# A nanobody interface on a ribonuclease P protein

A tyrosine set in a helix, its ring surrounded by both charged and hydrophobic neighbours, marked the site studied here on the ribonuclease P protein component of *Candidatus* Staskawiczbacteria. The binder was a nanobody of 117 residues. All structures and outcomes were computed, with changes in binding judged by a model's score and never measured at the bench.

Target sequence: MLPKINRLTKKKDFDAVFKRGETIKNDFLVCKSMGNHLPEGRFGFIVSKKVSSKATQRNKIKRRLRDAAFYELKNLKKPADVVIIALPQINKKEFLEIQAAIAKFFKKI

Starting nanobody: EVQLVESGGGLVQTGGSLRLSCTASGSISGFFTLGWYRQVPGTQYELVAGISSGGSTYYEDSVKGRFTISRDNAKNTLYLQMNSLKPEDTGMYYCAGYKRGRIFGSWGQGTQVTVSS

Predicted complex (target, then binder):
Amino acid sequence: MLPKINRLTKKKDFDAVFKRGETIKNDFLVCKSMGNHLPEGRFGFIVSKKVSSKATQRNKIKRRLRDAAFYELKNLKKPADVVIIALPQINKKEFLEIQAAIAKFFKKI
Amino acid sequence: EVQLVESGGGLVQTGGSLRLSCTASGSISGFFTLGWYRQVPGTQYELVAGISSGGSTYYEDSVKGRFTISRDNAKNTLYLQMNSLKPEDTGMYYCAGYKRGRIFGSWGQGTQVTVSS
Repeated sequence: MLPKINRLTKKKDFDAVFKRGETIKNDFLVCKSMGNHLPEGRFGFIVSKKVSSKATQRNKIKRRLRDAAFYELKNLKKPADVVIIALPQINKKEFLEIQAAIAKFFKKI
Repeated sequence: EVQLVESGGGLVQTGGSLRLSCTASGSISGFFTLGWYRQVPGTQYELVAGISSGGSTYYEDSVKGRFTISRDNAKNTLYLQMNSLKPEDTGMYYCAGYKRGRIFGSWGQGTQVTVSS
């Protein structure tokens, strides 16, 4: 489970990443990131109704994203604020594909 | 708590082969993913290869076609067959796994692979 210190929670911090963050993407994820002045990376996850109309499915996807980010946390070169946004194609992906995509994104941040 | 122990590293010449083993103290059949990481001194850990519970695999671009990940659930062992080794493959290799929100792996012992020119 992703620790609380690694969770991006404040609206202003999300807004900053959206406005000024760098963007990396593939066919099922968008990753927006910006450096922070903290000892740890912080992560936010967005799964909209465009991905699934079912709240249970959206929560399942969000949990997979959190778990993958935590699993790959040591690959993050520098502490950063990161927002990961699911795209509809994520419904066709298994956990290993999500894990590998996040690992590649973390190498580029 | 499942413990993962790496073995099979060694010194080998460029073009050579090694087979790494990752032996678990318990069942690996319930892991969502198992993987091999490597660390070259002065760098971050790199996910080299992964395998899912369903048998799907992932390989880092630099090792595709040369490395093969596999597992034997009956023996609770994960393998990495490394062929056509290059000096760039030199590093400490670790196995790790993910099961229901928990990450397994020591990140301490590892197994050293040294590829000489």

Numbering ran sequentially along each chain, without an antibody scheme. The tyrosine, target Y71, lay against Y98 and I103 of the nanobody's CDR3. On a second target helix, F95, L96, Q99 and A100 faced CDR1 and CDR2, while nanobody framework residues met the target's E72, K74 and K107. Each mutant was compared with the reference, meaning the best design up to that point, initially the starting nanobody.

## 1. T33L

The CDR1 replacement T33L was far inferior by the score. Threonine had packed against target F95 and L96 and formed a hydrogen bond with Q99. The mutant could not be placed reliably, but leucine is larger and has no hydroxyl, so crowding and the loss of that bond were both plausible causes.

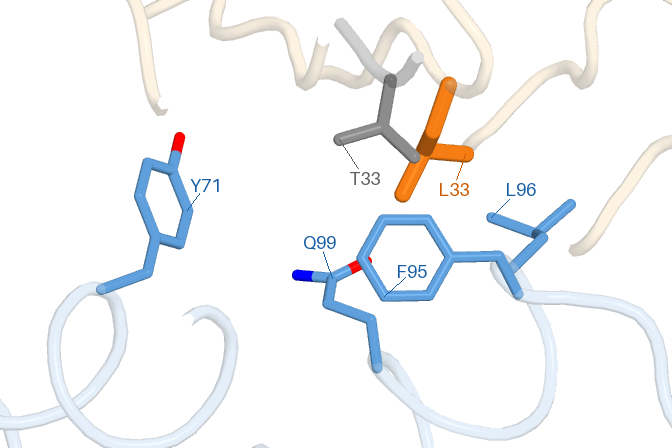
T33L beside target Y71, F95, L96 and Q99, with the old side chain gray, the new one orange and target residues blue. In every panel, a dashed line is a polar contact in that particular model; the text counts only contacts that most of the models share.

## 2. G101N

G101N, in CDR3, left the score essentially unchanged and was not kept. Asparagine preserved the glycine's main-chain hydrogen bond to the backbone of target M1, an interaction that needs no particular side chain. Nanobody Y37 gained packing against target E72, without evident benefit.

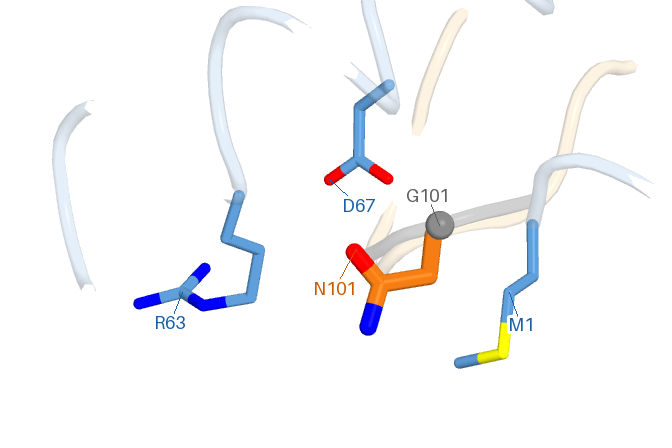
G101N with target M1, R63 and D67.

## 3. G50N

With G50N in CDR2, the mutant was inferior to the reference. Glycine had only grazed target L96, and the asparagine mutant had no dependable pose. A polar amide may have been hard to accommodate so close to a leucine.

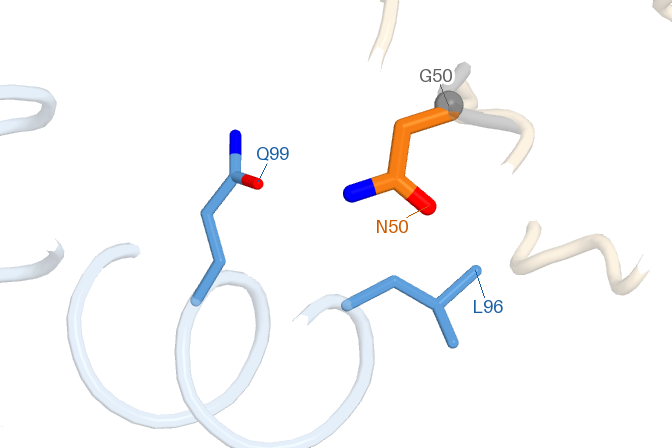
G50N near target L96 and Q99.

## 4. S52Y

The score placed S52Y, also in CDR2, below the reference. Serine had hydrogen-bonded to target E94 and rested against L96. The mutant's placement was uncertain, but a tyrosine ring was probably too large for the space the serine had occupied.

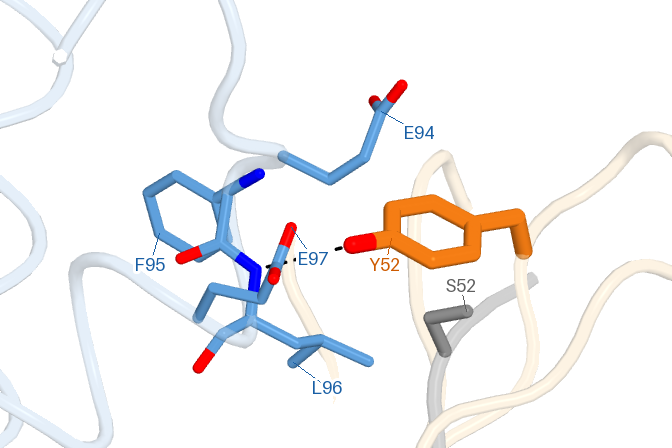
S52Y alongside target E94, F95, L96 and E97.

## 5. G50W

G50W proved far inferior. Like asparagine, tryptophan gave no trustworthy complex in place of the glycine that skimmed target L96. Since a polar and an aromatic side chain both did badly, the larger one more so, lack of room was the simplest inference.

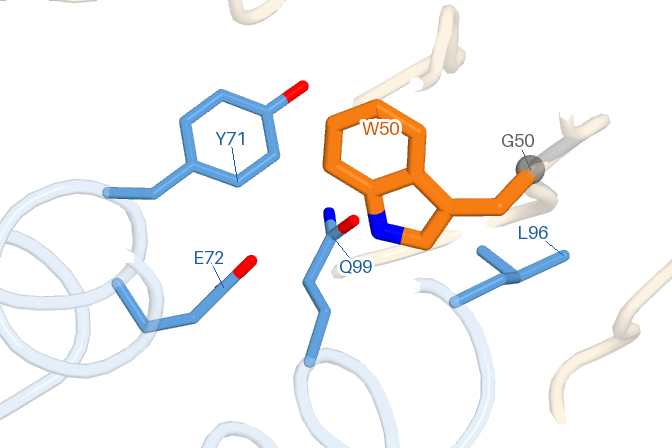
G50W, with the mutant laid onto the earlier design's pose, near target Y71, E72, L96 and Q99.

## 6. Y58W

The CDR2 mutant Y58W was far superior by the score and became the reference. Tyrosine had packed on target L96, A100 and K104, and tryptophan kept only the first two. Elsewhere, nanobody Y37 and Q44 gained packing on target K74 and K107, respectively. Nanobody Y98 switched its hydrogen bond from target D67 to K74, while nanobody S52 lost its packing on target L96 and nanobody A96 lost its backbone bond to target Y71.

The broad indole may have suited the nonpolar leucine and alanine surface. The scattered changes, however, suggested that the whole nanobody had settled differently, so the gain could not be assigned to local packing alone.

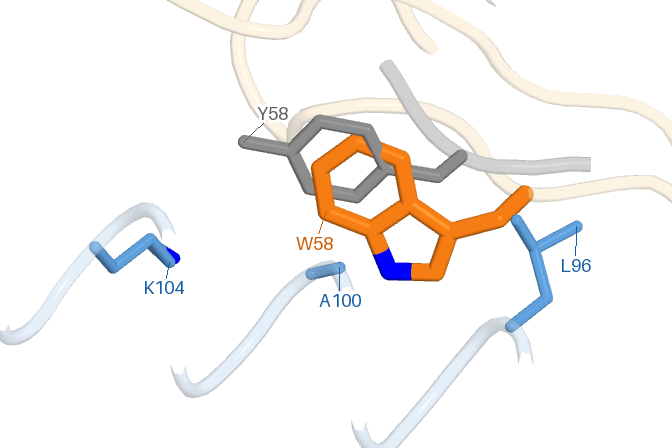
Y58W against target L96, A100 and K104.

## 7. F32V

F32V in CDR1 was inferior to the new reference. Phenylalanine had made no consistent target contact, whereas valine packed on target F95. Nanobody Y98 gained packing on target D67 and F95 but lost its hydrogen bond to K74 and its packing on Q99. The larger ring may have helped to position the neighbouring CDR3, a role that an added contact did not replace.

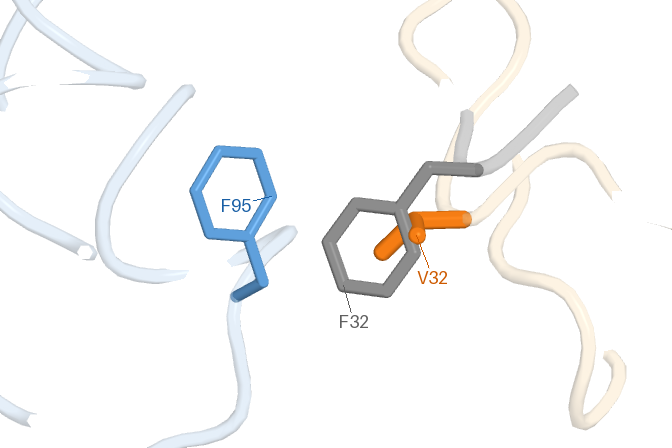
F32V next to target F95.

## 8. S56N

By the score, S56N in CDR2 was about level with the reference, which stayed in place. The serine's hydrogen bond to target E94 gave way to slight contact between asparagine and target E94 and L96. That particular bond therefore seemed dispensable, at least with another small polar residue present.

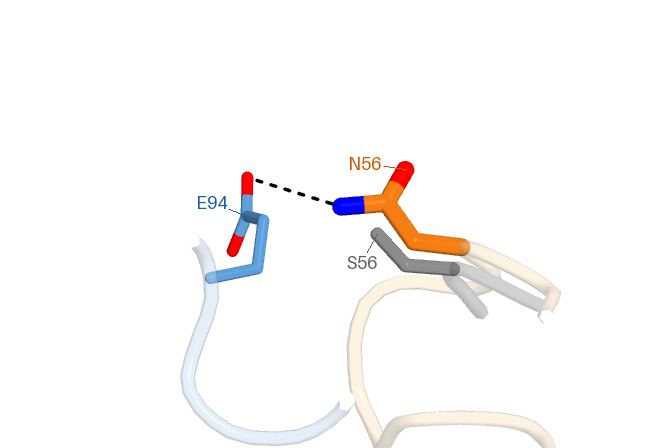
S56N facing target E94.

## 9. T57L

Replacing the adjacent threonine, in T57L, gave a far inferior mutant. Both side chains only brushed target L96, so direct contacts did not explain the result. Nanobody Y98 lost its hydrogen bond to target K74 and its packing on Q99. Threonine, a β-branched residue that favors extended backbones, may have supported the shape of CDR2.

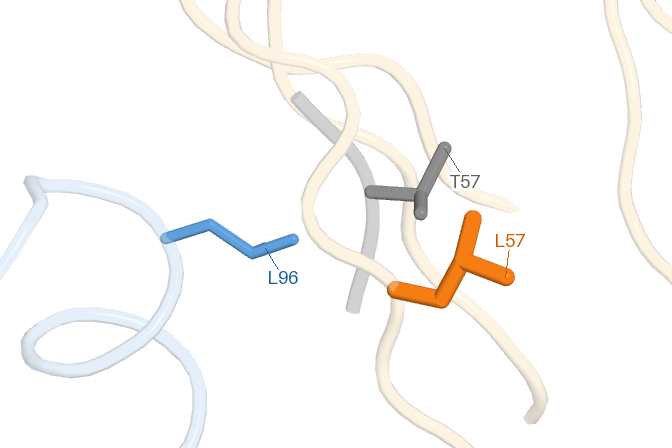
T57L near target L96.

## 10. S56A

S56A fell far below the reference by the score. Alanine could not make the serine's hydrogen bond to target E94, and no reliable pose emerged. Asparagine had been tolerated without that bond, so the position more likely needed a polar group beside the glutamate than one exact interaction.

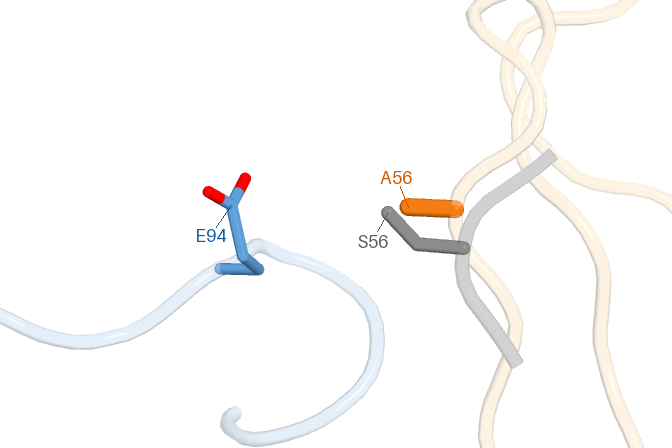
S56A with target E94.

## 11. F104G

The CDR3 replacement F104G was superior and was carried forward with Y58W. Phenylalanine had lacked any lasting target contact, but glycine formed a main-chain hydrogen bond with the backbone of target F70. Nanobody I103 gained packing on target P3, and nanobody W58 on target E97. In exchange, nanobody Y37 and Y98 lost contacts with target K74, and Y98 its packing on target Q99. Removing the ring probably let the loop approach the helix, helped by the wider range of backbone angles open to glycine.

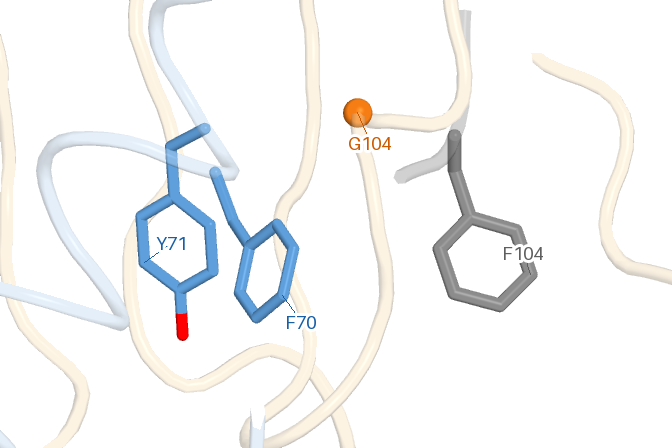
F104G, with the old binder laid onto the new pose, beside target F70 and Y71.

## 12. G104Y

Putting a ring back with G104Y made the design far inferior. Glycine had bonded to the backbone of target F70, whereas the tyrosine mutant could not be docked with confidence. This agreed with the idea that bulk here obstructed the approach of CDR3.

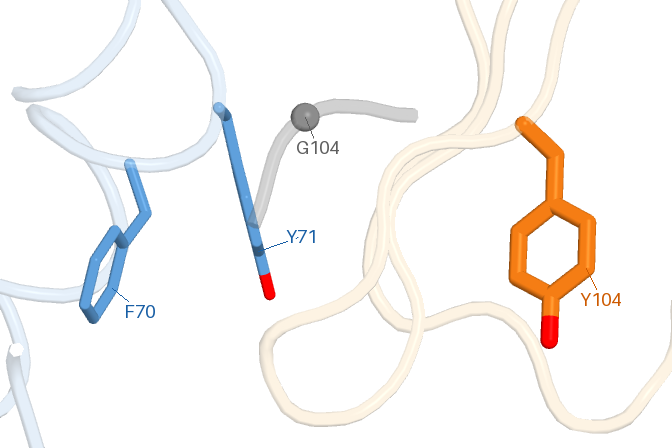
G104Y, with the mutant laid onto the earlier design's pose, beside target F70 and Y71.

## 13. G104L

G104L was also far inferior by the score, and no convincing pose replaced the one in which glycine bonded to target F70. The difficulty was thus not confined to aromatic rings. Phenylalanine, tyrosine and leucine all trailed glycine, pointing to limited space or a need for backbone flexibility.

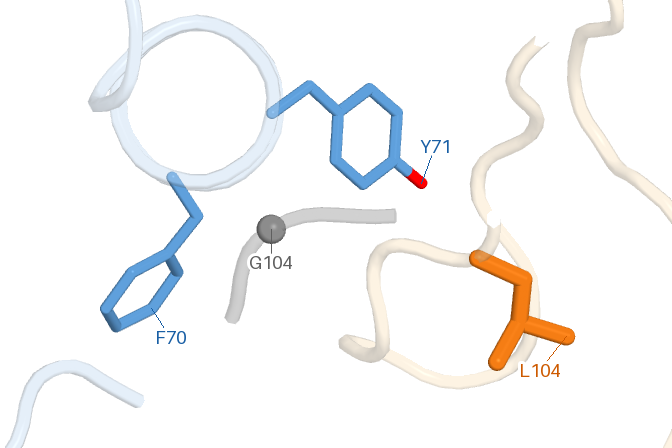
G104L, with the mutant laid onto the earlier design's pose, next to target F70 and Y71.

## 14. W58S

The mutant W58S was inferior to the reference. Tryptophan had covered target L96, E97 and A100, while serine reached only L96. A new hydrogen bond from nanobody Y98 to the backbone of target Y71 did not compensate. This stretch of helix appeared to call for a side chain wide enough to span a turn.

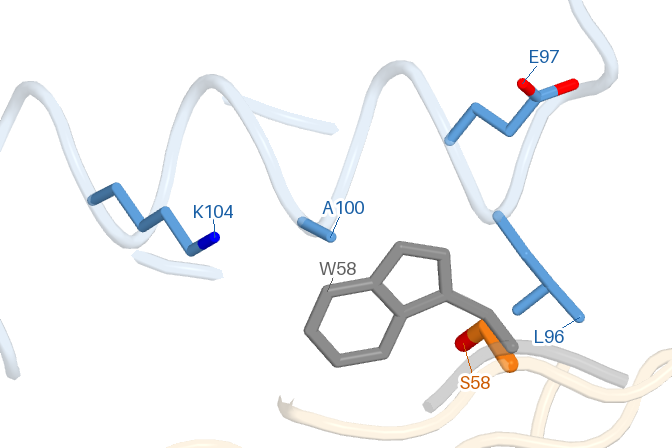
W58S with target L96, E97, A100 and K104.

## 15. S52A

S52A made no appreciable difference to the score and was not retained. In this reference the serine had only marginal contact with target L96, and alanine packed against it. The hydroxyl seemed unnecessary here. Together with the earlier tyrosine mutant, this suggested that small size mattered more than polarity.

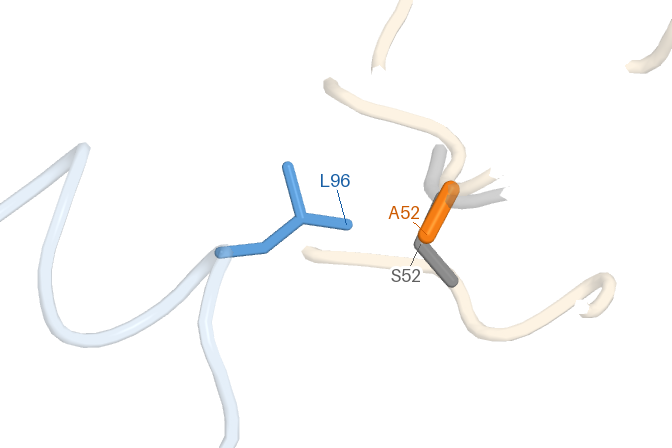
S52A against target L96.

## 16. Y98F

Y98F in CDR3 was superior by the score, and it joined Y58W/F104G in the reference. Both rings packed on target Y71, and the tyrosine hydroxyl had no hydrogen bond to the target at this stage. Nanobody Y37 gained a hydrogen bond to target Q99. Burying an unpaired hydroxyl is costly, so its removal may have eased the fit while preserving the aromatic contact.

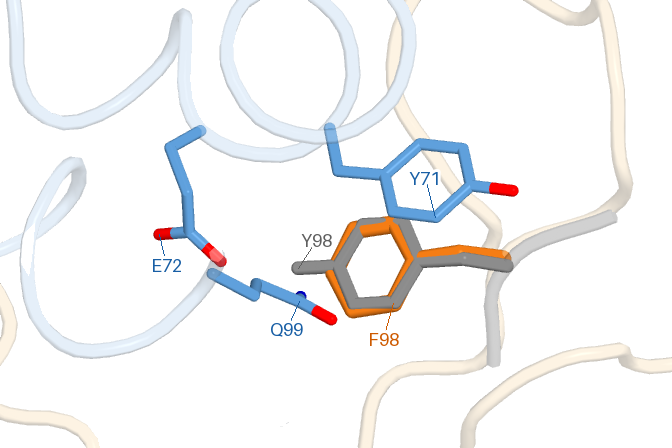
Y98F among target Y71, E72 and Q99.

## 17. R100W

A far inferior score followed the CDR3 replacement R100W. Tryptophan retained the arginine's backbone hydrogen bond to target Y71 and added packing on D67, but nanobody Y37 lost its bond to target Q99. A flexible, positive side chain may have suited the surroundings of the aspartate better than a rigid ring, although no salt bridge had been seen there.

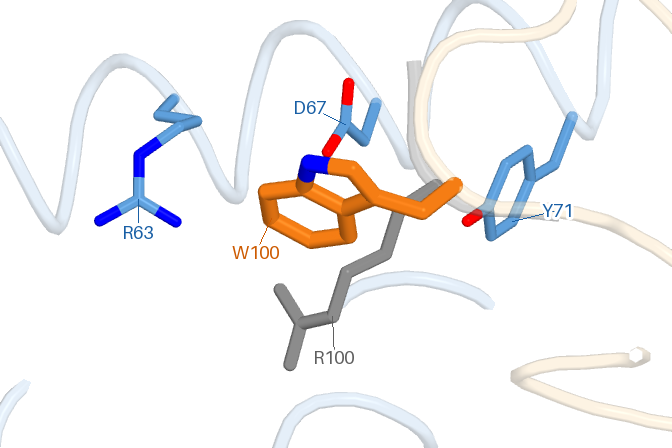
R100W near target R63, D67 and Y71.

## 18. R100F

R100F was inferior as well, though by less. Phenylalanine lost the backbone bond to target Y71 and made only glancing contact with D67 and Y71. Since tryptophan had kept that bond and fared worse, the bond alone could not explain the results. Both mutants had exchanged a charged, flexible chain for an aromatic ring.

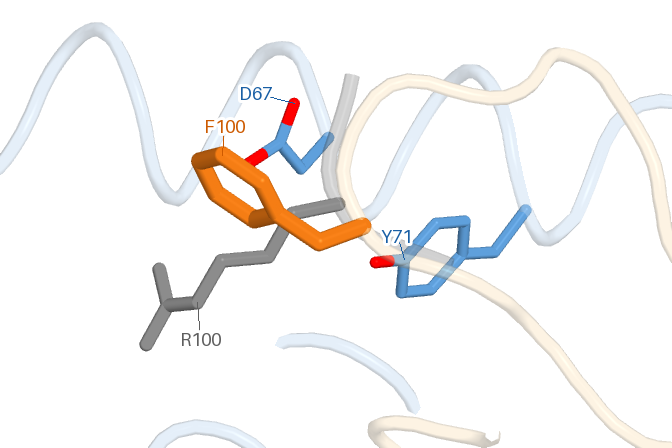
R100F beside target D67 and Y71.

## 19. W58Y

The reversion W58Y was roughly equal to the reference by the score, so tryptophan stayed. Tyrosine packed on target L96 and A100 but lacked the indole's contact with E97. The large advantage that tryptophan had shown in the starting nanobody apparently depended on context. With F104G/Y98F present, either ring served.

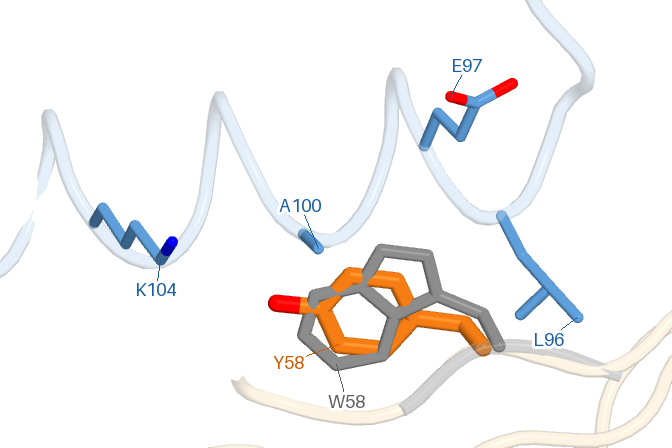
W58Y facing target L96, E97, A100 and K104.

## The resulting design

The best design was Y58W/F104G/Y98F. It was far superior to the starting nanobody by the score, and its interface was predicted with confidence.

Final nanobody: EVQLVESGGGLVQTGGSLRLSCTASGSISGFFTLGWYRQVPGTQYELVAGISSGGSTWYEDSVKGRFTISRDNAKNTLYLQMNSLKPEDTGMYYCAGFKRGRIGGSWGQGTQVTVSS

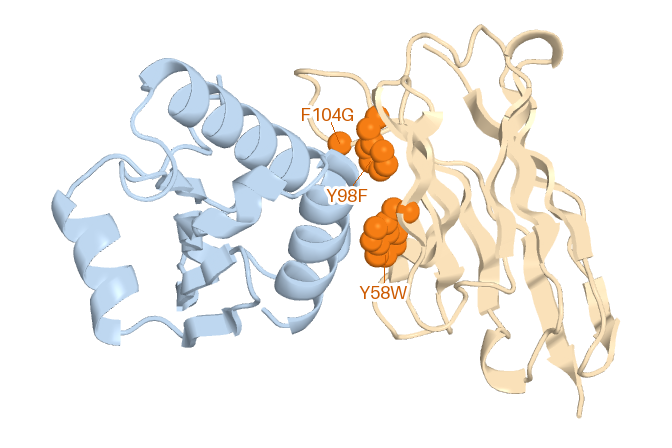
The whole final complex, with the target pale blue, the binder pale orange and the side chains that differ from the start as orange spheres.

## What the predictions favored

Two helical patches of the target carried the modelled interface. At F70 and Y71, the predictions favored a closely fitted CDR3, with phenylalanine at nanobody position 98 against the target tyrosine and glycine at 104 bonding to the backbone of target F70. Nanobody F32 and I103 added packing, and the backbones of nanobody K99 and R100 bonded to target Y71. At the second patch, they favored a large aromatic residue at nanobody position 58 over target L96 and A100, with nanobody T33 packing on target F95 and L96 and bonding to Q99.

The framework completed the interface, although its residues were not varied. Nanobody Y37 bonded to target E72 and Q99, nanobody Y45 and W107 packed on target K74, and nanobody E60 formed a salt bridge with target K104.

Within CDR2, the predictions favored glycine at 50, a small residue at 52 and a small polar one at 56. They disfavored bulk at nanobody positions 50, 52 and 104, leucine in place of threonine at 33 or 57, valine at 32, alanine at 56, serine at 58 and aromatic rings in place of arginine at 100.